User: The target is an SH3 domain-containing protein from Alcaligenes.

Target sequence: MDYLVTAPHRSEYPAPLILEKGDLLVVGDRYQGPEKWDNWIYCSTSTHAGGWVPEQIIEHLPETHTGRAMEDYSAMEMNVDKGDLVQGDRLLNGWCWCLRAQDGAQGWVPISHLSPLPSTP

Starting antibody Fv: VH: QVQLVQSGAEVKKPGASVKVSCKASGYDFIKNSMNWMRQAPGQGLEWMGWIQIRFLVATYADKFQGRVTFTLDTSISTAYMELSRLRSDDTAVYYCARFRYNGRSFDSYWGQGTLVTVSS VL: DVVMTQSPLSLPVTLGQPASISCRSSQSLVNKFGTTRLHWYLQKPGQSPQLLIYLVSYRDSGVPDRFSGSGSGTDFTLKISRVEAEDVGVYYCMQLSRKSVTFGQGTKLEIK

This is the structural model for those sequences.
């Protein structure tokens, strides 16, 4: 689905948390902010200090605060400006994984900053 | 301040084993991995493998599989690399290193190196 | 496994002149999410390697802006706009993946 960006989003995380299926996680706290994003869990790995991970992809392990990635994942947040056109792929917990075809950028954008565009006939 | 301090130089005969230590300070040892590299005289860097410390999961490069073992003593924040069945072409400087991303950048810290000489 | 190939292997340069080092990987280093984990190191004589450039083009803290990195896919370049005496040593490209870490063979930079 195509979207128009209706508000800017900025995140300067050039080294985001990137997971492959089976990667071991230290499972931290749920997001605690005014938004309804409490299904995002802060996780870290032995090679990354951490990033937000959707709870849907975490397999919890028996040892406290441990988990495993159930699928490949990137915590990259896309820098967007009002008026940008992006292609949405996956909607999860109030965020959309988007692609900007113009420059190939990818990442999560808050759905509140996106307005759906009509499909071409 | 992040430091990785390695054990001293060793001289070994072919067929023996060597165990190099790497003591970490200035960061949360348990939350990190430890990488091991070596560098033969006049040659480039070669990765031997790494260990995910929190999970006690080691990954060994194919070339060293079956000859190298990574162990830990977390009470003293120390990692160990043991290489067995030594041969003359194992003569090298051995390094431990911490590689970790933090969202904005990449951290890379290396030990001072440990010379292991294998000679008859 | 990923093979990293550097050229040239020996690089004599006149002080104050530019230098360029190439690194080629045997397979694309861009993951499915668009991130490329390609880094550059300098190993000065008698020292452990030091990070110069991470993620293709970002300078590590304290690295002078005469150092720059570029490239994509399989082809990467480290450039030094004006070589200084302190730049002498061996330069390595490094890829870091889930399975392995791989270094190029090294490029020895010397002042001629």
């Amino acid at each position: 689905m195509d979207y128009l960006v209706t508000a800017p989003h900025r995140s300067e995380y050039p080294a985001p948390l990137i997971l492959e299926k089976g990667d071991l996680l230290v499972v931290g706290d749920r997001y605690q902010g005014p938004e309804k994003w409490d299904n995002w869990i802060y996780c870290s790995t032995s090679t990354h200090a951490g990033g937000w991970v959707p709870e849907q992809i975490i397999e919890h392990l028996p040892e406290t605060h441990t988990g495993r990635a159930m699928e490949d994942y990137s915590a990259m947040e896309m820098n967007v400006d009002k008026g940008d056109l992006v292609q949405g792929d996956r909607l999860l917990n109030g965020w959309c994984w988007c692609l900007r075809a113009q420059d190939g950028a990818q990442g999560w954008v808050p759905i509140s900053h996106l307005s759906p565009l009509p499909s071409t006939p | 301040q992040v430091q990785l301090v390695q054990s001293g130089a060793e001289v070994k005969k072919p067929g023996a084993s060597v165990k190099v230590s790497c003591k970490a300070s200035g960061y949360d040892f348990i939350k990190n991995s430890m990488n091991w590299m070596r560098q033969a005289p006049g040659q480039g860097l070669e990765w031997m493998g790494w260990i995910q410390i929190r999970f006690l999961v080691a990954t060994y490069a194919d070339k060293f599989q079956g000859r190298v073992t990574f162990t830990l003593d977390t009470s003293i924040s120390t990692a160990y690399m043991e290489l067995s069945r030594l041969r003359s072409d194992d003569t090298a400087v051995y390094y431990c290193a911490r590689f970790r991303y933090n969202g904005r950048s990449f951290d890379s810290y290396w030990g001072q190196g440990t010379l292991v000489t294998v000679s008859s | 496994d990923v093979v990293m190939t550097q050229s040239p292997l020996s690089l004599p340069v006149t002080l104050g002149q530019p230098a360029s080092i190439s690194c080629r990987s045997s397979q694309s280093l861009v993951n499915k999410f668009g991130t490329t984990r390609l880094h550059w190191y300098l190993q000065k004589p008698g020292q452990s390697p030091q990070l110069l450039i991470y993620l293709v083009s970002y300078r590590d803290s304290g690295v002078p802006d005469r150092f720059s990195g570029s490239g994509s896919g399989t082809d990467f370049t480290l450039k030094i706009s004006r070589v200084e005496a302190e730049d002498v040593g061996v330069y390595y490209c490094m890829q870091l993946s889930r399975k392995s870490v791989t270094f190029g063979q090294g490029t020895k930079l010397e002042i001629k």

Reply: All structures and binding changes here are computed predictions, not measurements.

User: Numbering each chain sequentially, with H: and L: for the antibody's heavy and light chains and no prefix for the target, what does H:F55D do?

Reply: It is predicted to diminish binding sharply. H:F55 in CDR-H2 rests against L24, L25, V26 and T66, while the aspartate candidate cannot be placed reliably. A short, charged side chain probably suits this largely nonpolar patch poorly.

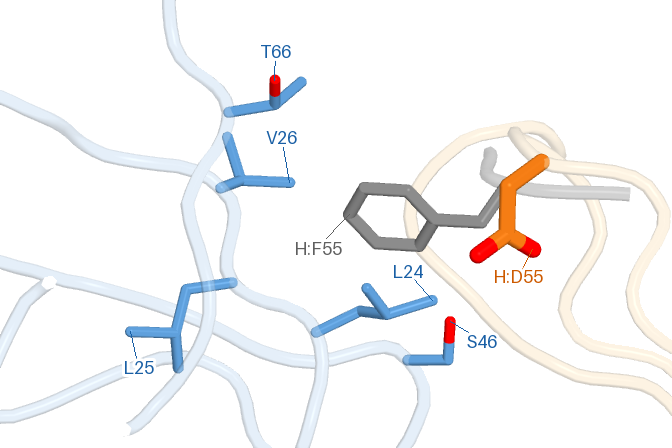
H:F55D is overlaid on the earlier pose, with the old side chain gray, the new one orange, and target residues including L24, V26 and T66 blue. Each close-up shows one of several predicted models, with close polar atoms joined by dashes; some don't hold up in repeat predictions, and the text doesn't count them.

User: What about H:Y101L?

Reply: This candidate is expected to be a weaker binder. H:Y101 in CDR-H3 contacts A15 and H48 and forms backbone hydrogen bonds with T47 and A49. The leucine version has no dependable pose, suggesting that the ring helps seat the loop.

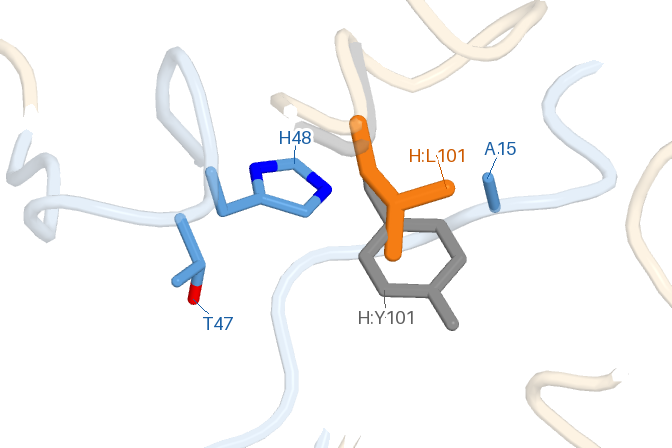
H:Y101L is shown with A15, T47 and H48.

User: And L:F33I?

Reply: The modelled interface deteriorates. L:F33 in CDR-L1 lies against D72, Y73, S74 and W97. Isoleucine keeps the last two and reaches I18, but loses D72 and Y73, while L:R98 stops packing against D23. A flat ring seems to span this surface better than a branched chain.

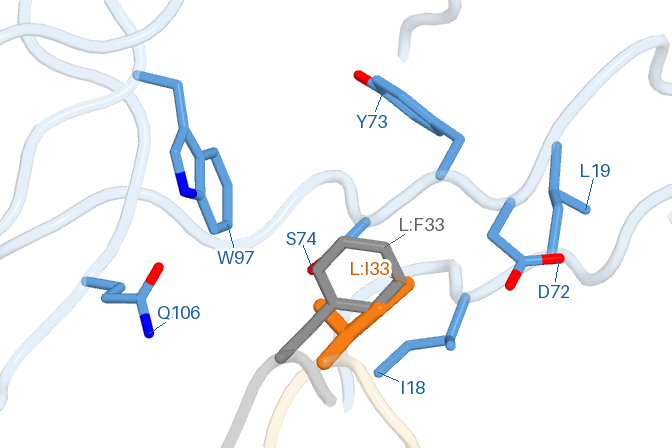
L:F33I appears among I18, D72, Y73, S74 and W97.

User: How does H:N32S + H:N102P + L:Y58F fare?

Reply: It is predicted to bind far more weakly. In the incumbent, H:N32 grazes S46, H:N102 grazes H48 and A49, and L:Y58 in CDR-L2 leans on P14. The candidate's placement is uncertain. Proline might distort the hydrogen-bonded CDR-H3 backbone, but no single mutation can be blamed.

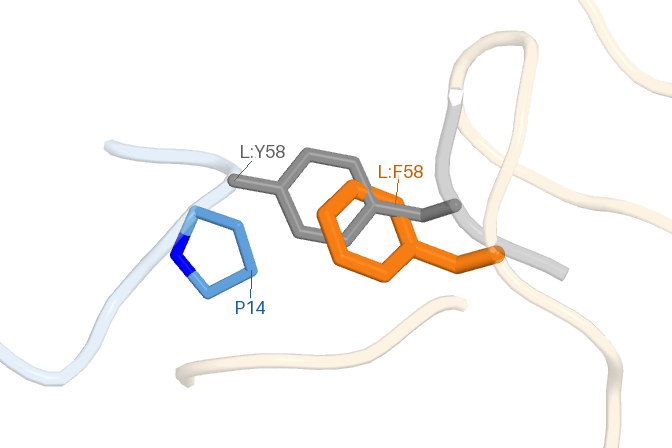
L:Y58F is shown beside P14.

User: What happens with H:W50Y?

Reply: It is predicted to boost binding and becomes the incumbent. Tryptophan at this CDR-H2 position presses against T47, which the smaller tyrosine only brushes. Elsewhere, hydrogen bonds appear between the L:K32 backbone and Q106, and between L:R98 and the K21 backbone. The benefit may come indirectly, from the antibody settling differently.

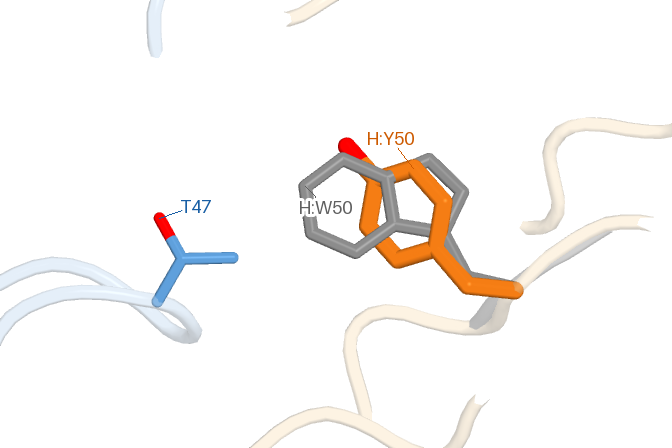
H:W50Y is drawn next to T47.

User: On that background, what about H:F55M + H:Y101F + L:F33D?

Reply: The modelled interface deteriorates severely, leaving no trustworthy pose. The mutations alter three aromatic contacts together: H:F55 around V26, H:Y101 on H48, and L:F33 between D72 and W97. Aspartate near D72 could be repelled, though its share of the loss is unknown.

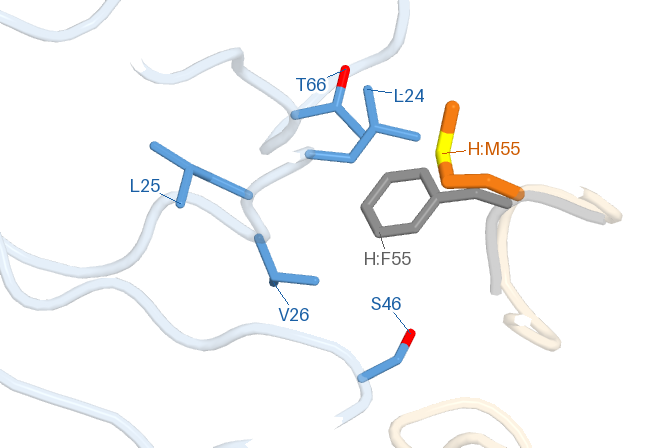
H:F55M is overlaid on the earlier pose near L24, L25, V26 and T66.

User: And H:N32I + H:R54H + L:R37L?

Reply: This combination is predicted to diminish binding. H:I32 skims S46 as asparagine did. In CDR-H2, H:H54 packs against V26, replacing arginine's glancing contacts with V26 and E63 through T66. L:L37 loses arginine's light touch on P16 and I18. H:S33 gains a hydrogen bond to the S46 backbone, but L:R98 loses its K21 hydrogen bond and D23 salt bridge. Those polar losses may outweigh the gains.

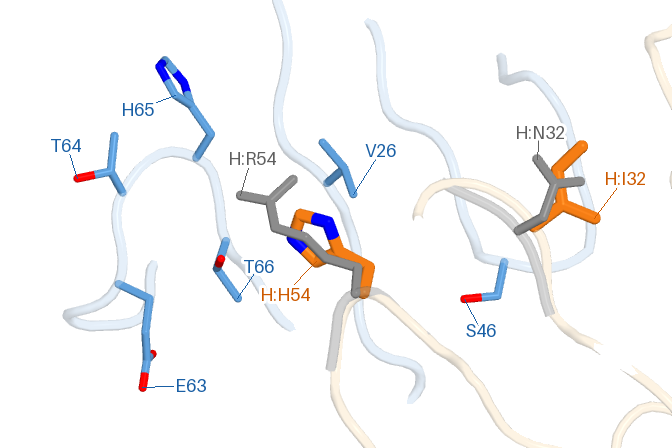
H:R54H + H:N32I is shown with V26, S46 and E63 through T66.

User: What does H:R100S + H:G103L + L:F33S do?

Reply: A much weaker binder is expected. In the incumbent's CDR-H3, H:R100 lies along T47, H48 and A49, and H:G103 pairs backbones with A15. The candidate has no reliable placement. Losing the L:F33 ring or crowding the glycine site could contribute, but the effects cannot be separated.

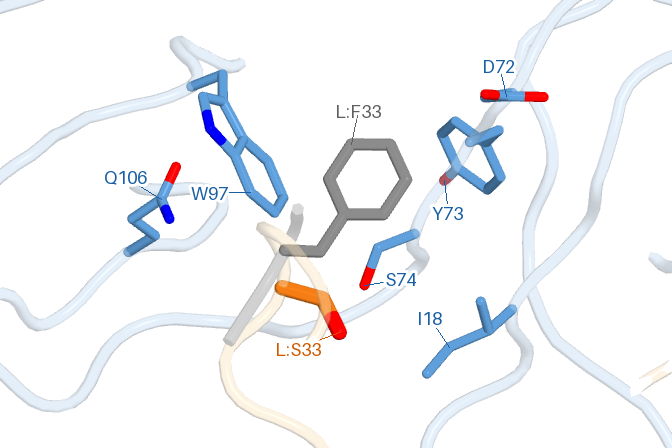
L:F33S is overlaid on the earlier pose beside D72, Y73, S74 and W97.

User: How about H:N102S?

Reply: Predicted binding is about the same, so the incumbent stays. Like asparagine, serine only brushes H48 and A49, adding a faint contact with A15. Either small polar residue seems acceptable at this CDR-H3 position.

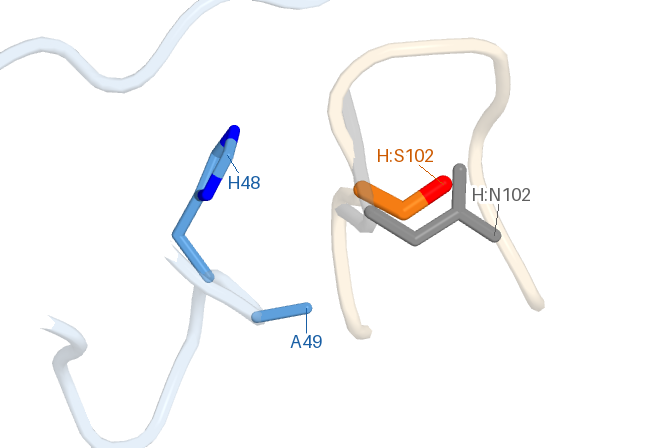
H:N102S appears beside H48 and A49.

User: And L:R98K?

Reply: The modelled interface holds steady, and the mutation is not kept. L:R98 in CDR-L3 forms salt bridges with E20 and D23 and hydrogen-bonds to the K21 backbone. Lysine retains only the E20 packing and the D23 bridge, so the other interactions appear dispensable.

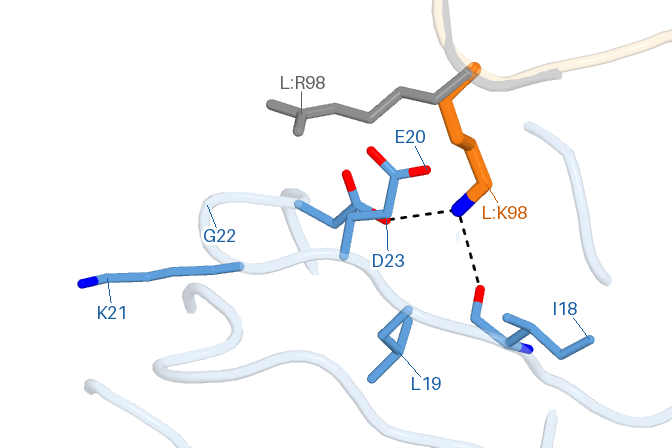
L:R98K is shown with E20, K21 and D23.

User: What comes of H:N32H?

Reply: It is expected to bind about as well as the incumbent, which remains. Both side chains at this CDR-H1 position hardly reach S46, which may explain the tolerance. L:R98 loses its K21 hydrogen bond without evident cost.

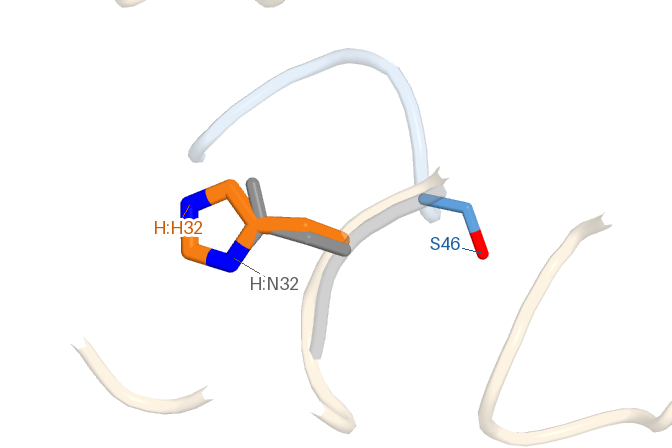
H:N32H is drawn near S46.

User: What about H:R100L?

Reply: This candidate is predicted to bind more tightly and takes over as the incumbent. Arginine hydrogen-bonds to the T45 and H48 backbones and packs along T47, H48 and A49. Leucine keeps just the T47 and H48 packing. The contacts alone do not explain the gain, but leucine may avoid the cost of partly burying a charge.

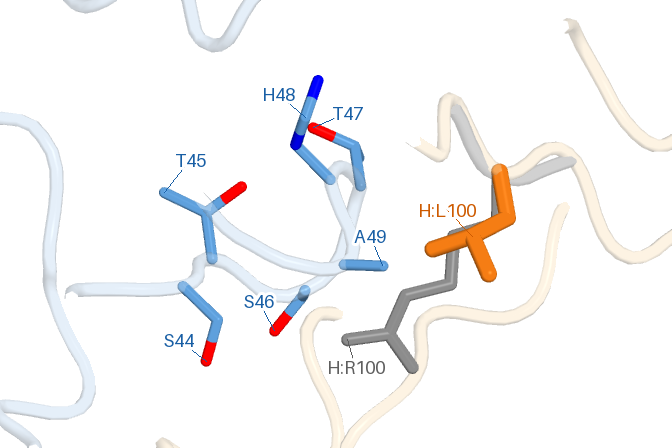
H:R100L is shown along S44 through A49.

User: From there, how does H:L100W + L:G34N + L:R98I do?

Reply: Predicted binding is essentially unchanged, and the incumbent stands. H:W100 extends its packing to S46 and A49. In CDR-L1, L:N34 hydrogen-bonds to the G104 backbone, whereas glycine merely grazed Q106. L:I98 gives up the E20 and D23 salt bridges and makes no lasting contact. Gains and losses may cancel, or each may be small.

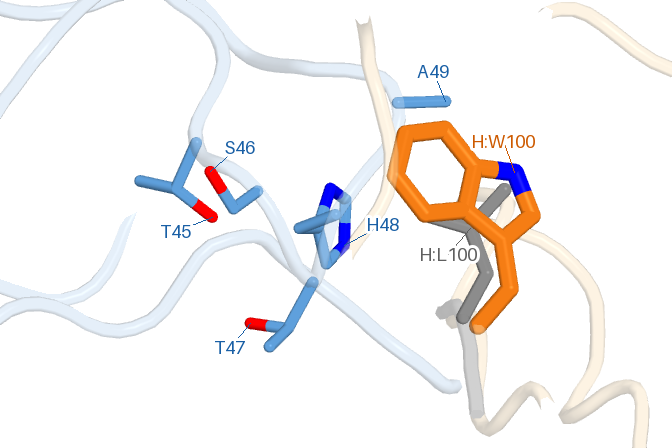
H:L100W appears alongside T45 through A49.

User: And H:K31R + H:G103N + L:R98T?

Reply: The modelled interface improves, and all three mutations carry forward. In CDR-H1, H:R31 rests on V26, whereas lysine only skimmed T45 and S46. H:N103 keeps the backbone pairing with A15, adding packing against Y13 and a hydrogen bond to the G50 backbone. L:T98 trades both salt bridges for a hydrogen bond to E20. The added packing and neutral hydrogen bonds plausibly help, but no mutation can be credited alone.

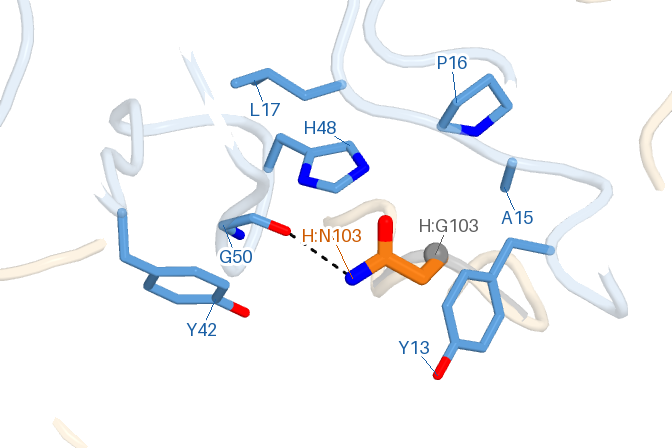
H:G103N is shown with Y13, A15 and G50.

User: What does L:F33Q do?

Reply: It is predicted to bind more weakly than the incumbent. Glutamine retains S74 and W97 but loses D72 and Y73. Packing of L:K32 against D72 and H:Y101 against A15 also disappears, although H:R104 gains a hydrogen bond to the E12 backbone. A flexible amide apparently cannot replace the ring's broad face.

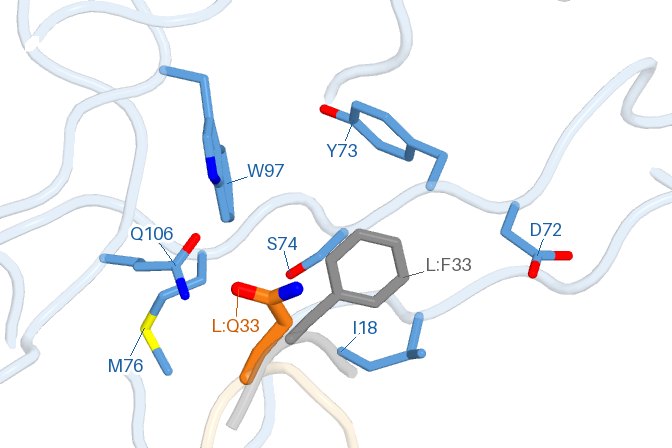
L:F33Q is drawn among D72, Y73, S74 and W97.

User: Which design comes out best overall?

Reply: The one carrying H:K31R + H:W50Y + H:R100L + H:G103N + L:R98T. It is expected to be a far stronger binder than the starting antibody, and its interface is modelled with confidence.

Final sequence: VH: QVQLVQSGAEVKKPGASVKVSCKASGYDFIRNSMNWMRQAPGQGLEWMGYIQIRFLVATYADKFQGRVTFTLDTSISTAYMELSRLRSDDTAVYYCARFLYNNRSFDSYWGQGTLVTVSS VL: DVVMTQSPLSLPVTLGQPASISCRSSQSLVNKFGTTRLHWYLQKPGQSPQLLIYLVSYRDSGVPDRFSGSGSGTDFTLKISRVEAEDVGVYYCMQLSTKSVTFGQGTKLEIK

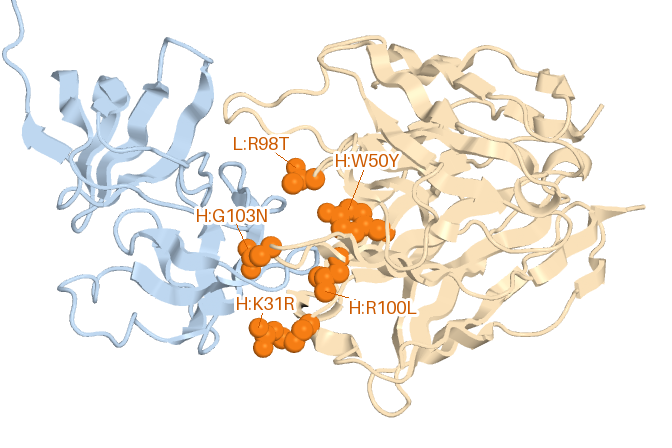
The final complex shows the target in pale blue and the antibody in pale orange, with side chains that differ from the start as orange spheres.

User: What does this target want from a binder?

Reply: The predictions favor three aromatic anchors: H:F55 on L24, L25, V26 and T66; H:Y101 on A15 and H48; and L:F33 across D72, Y73, S74 and W97. Beside T47, they prefer tyrosine to tryptophan at H:50 and leucine to arginine at H:100. H:R31, H:N103 and L:T98 are favored as a group, so salt bridges to E20 and D23 appear optional. H:32 tolerates histidine, and H:102 tolerates serine.

They disfavor replacing the anchors with nonaromatic side chains, even hydrophobic ones, with aspartate at H:55 especially costly. The best model also keeps CDR-H3's backbone hydrogen bonds to A15, T47 and A49, so mutations that could disturb that loop, such as proline at H:102, deserve caution.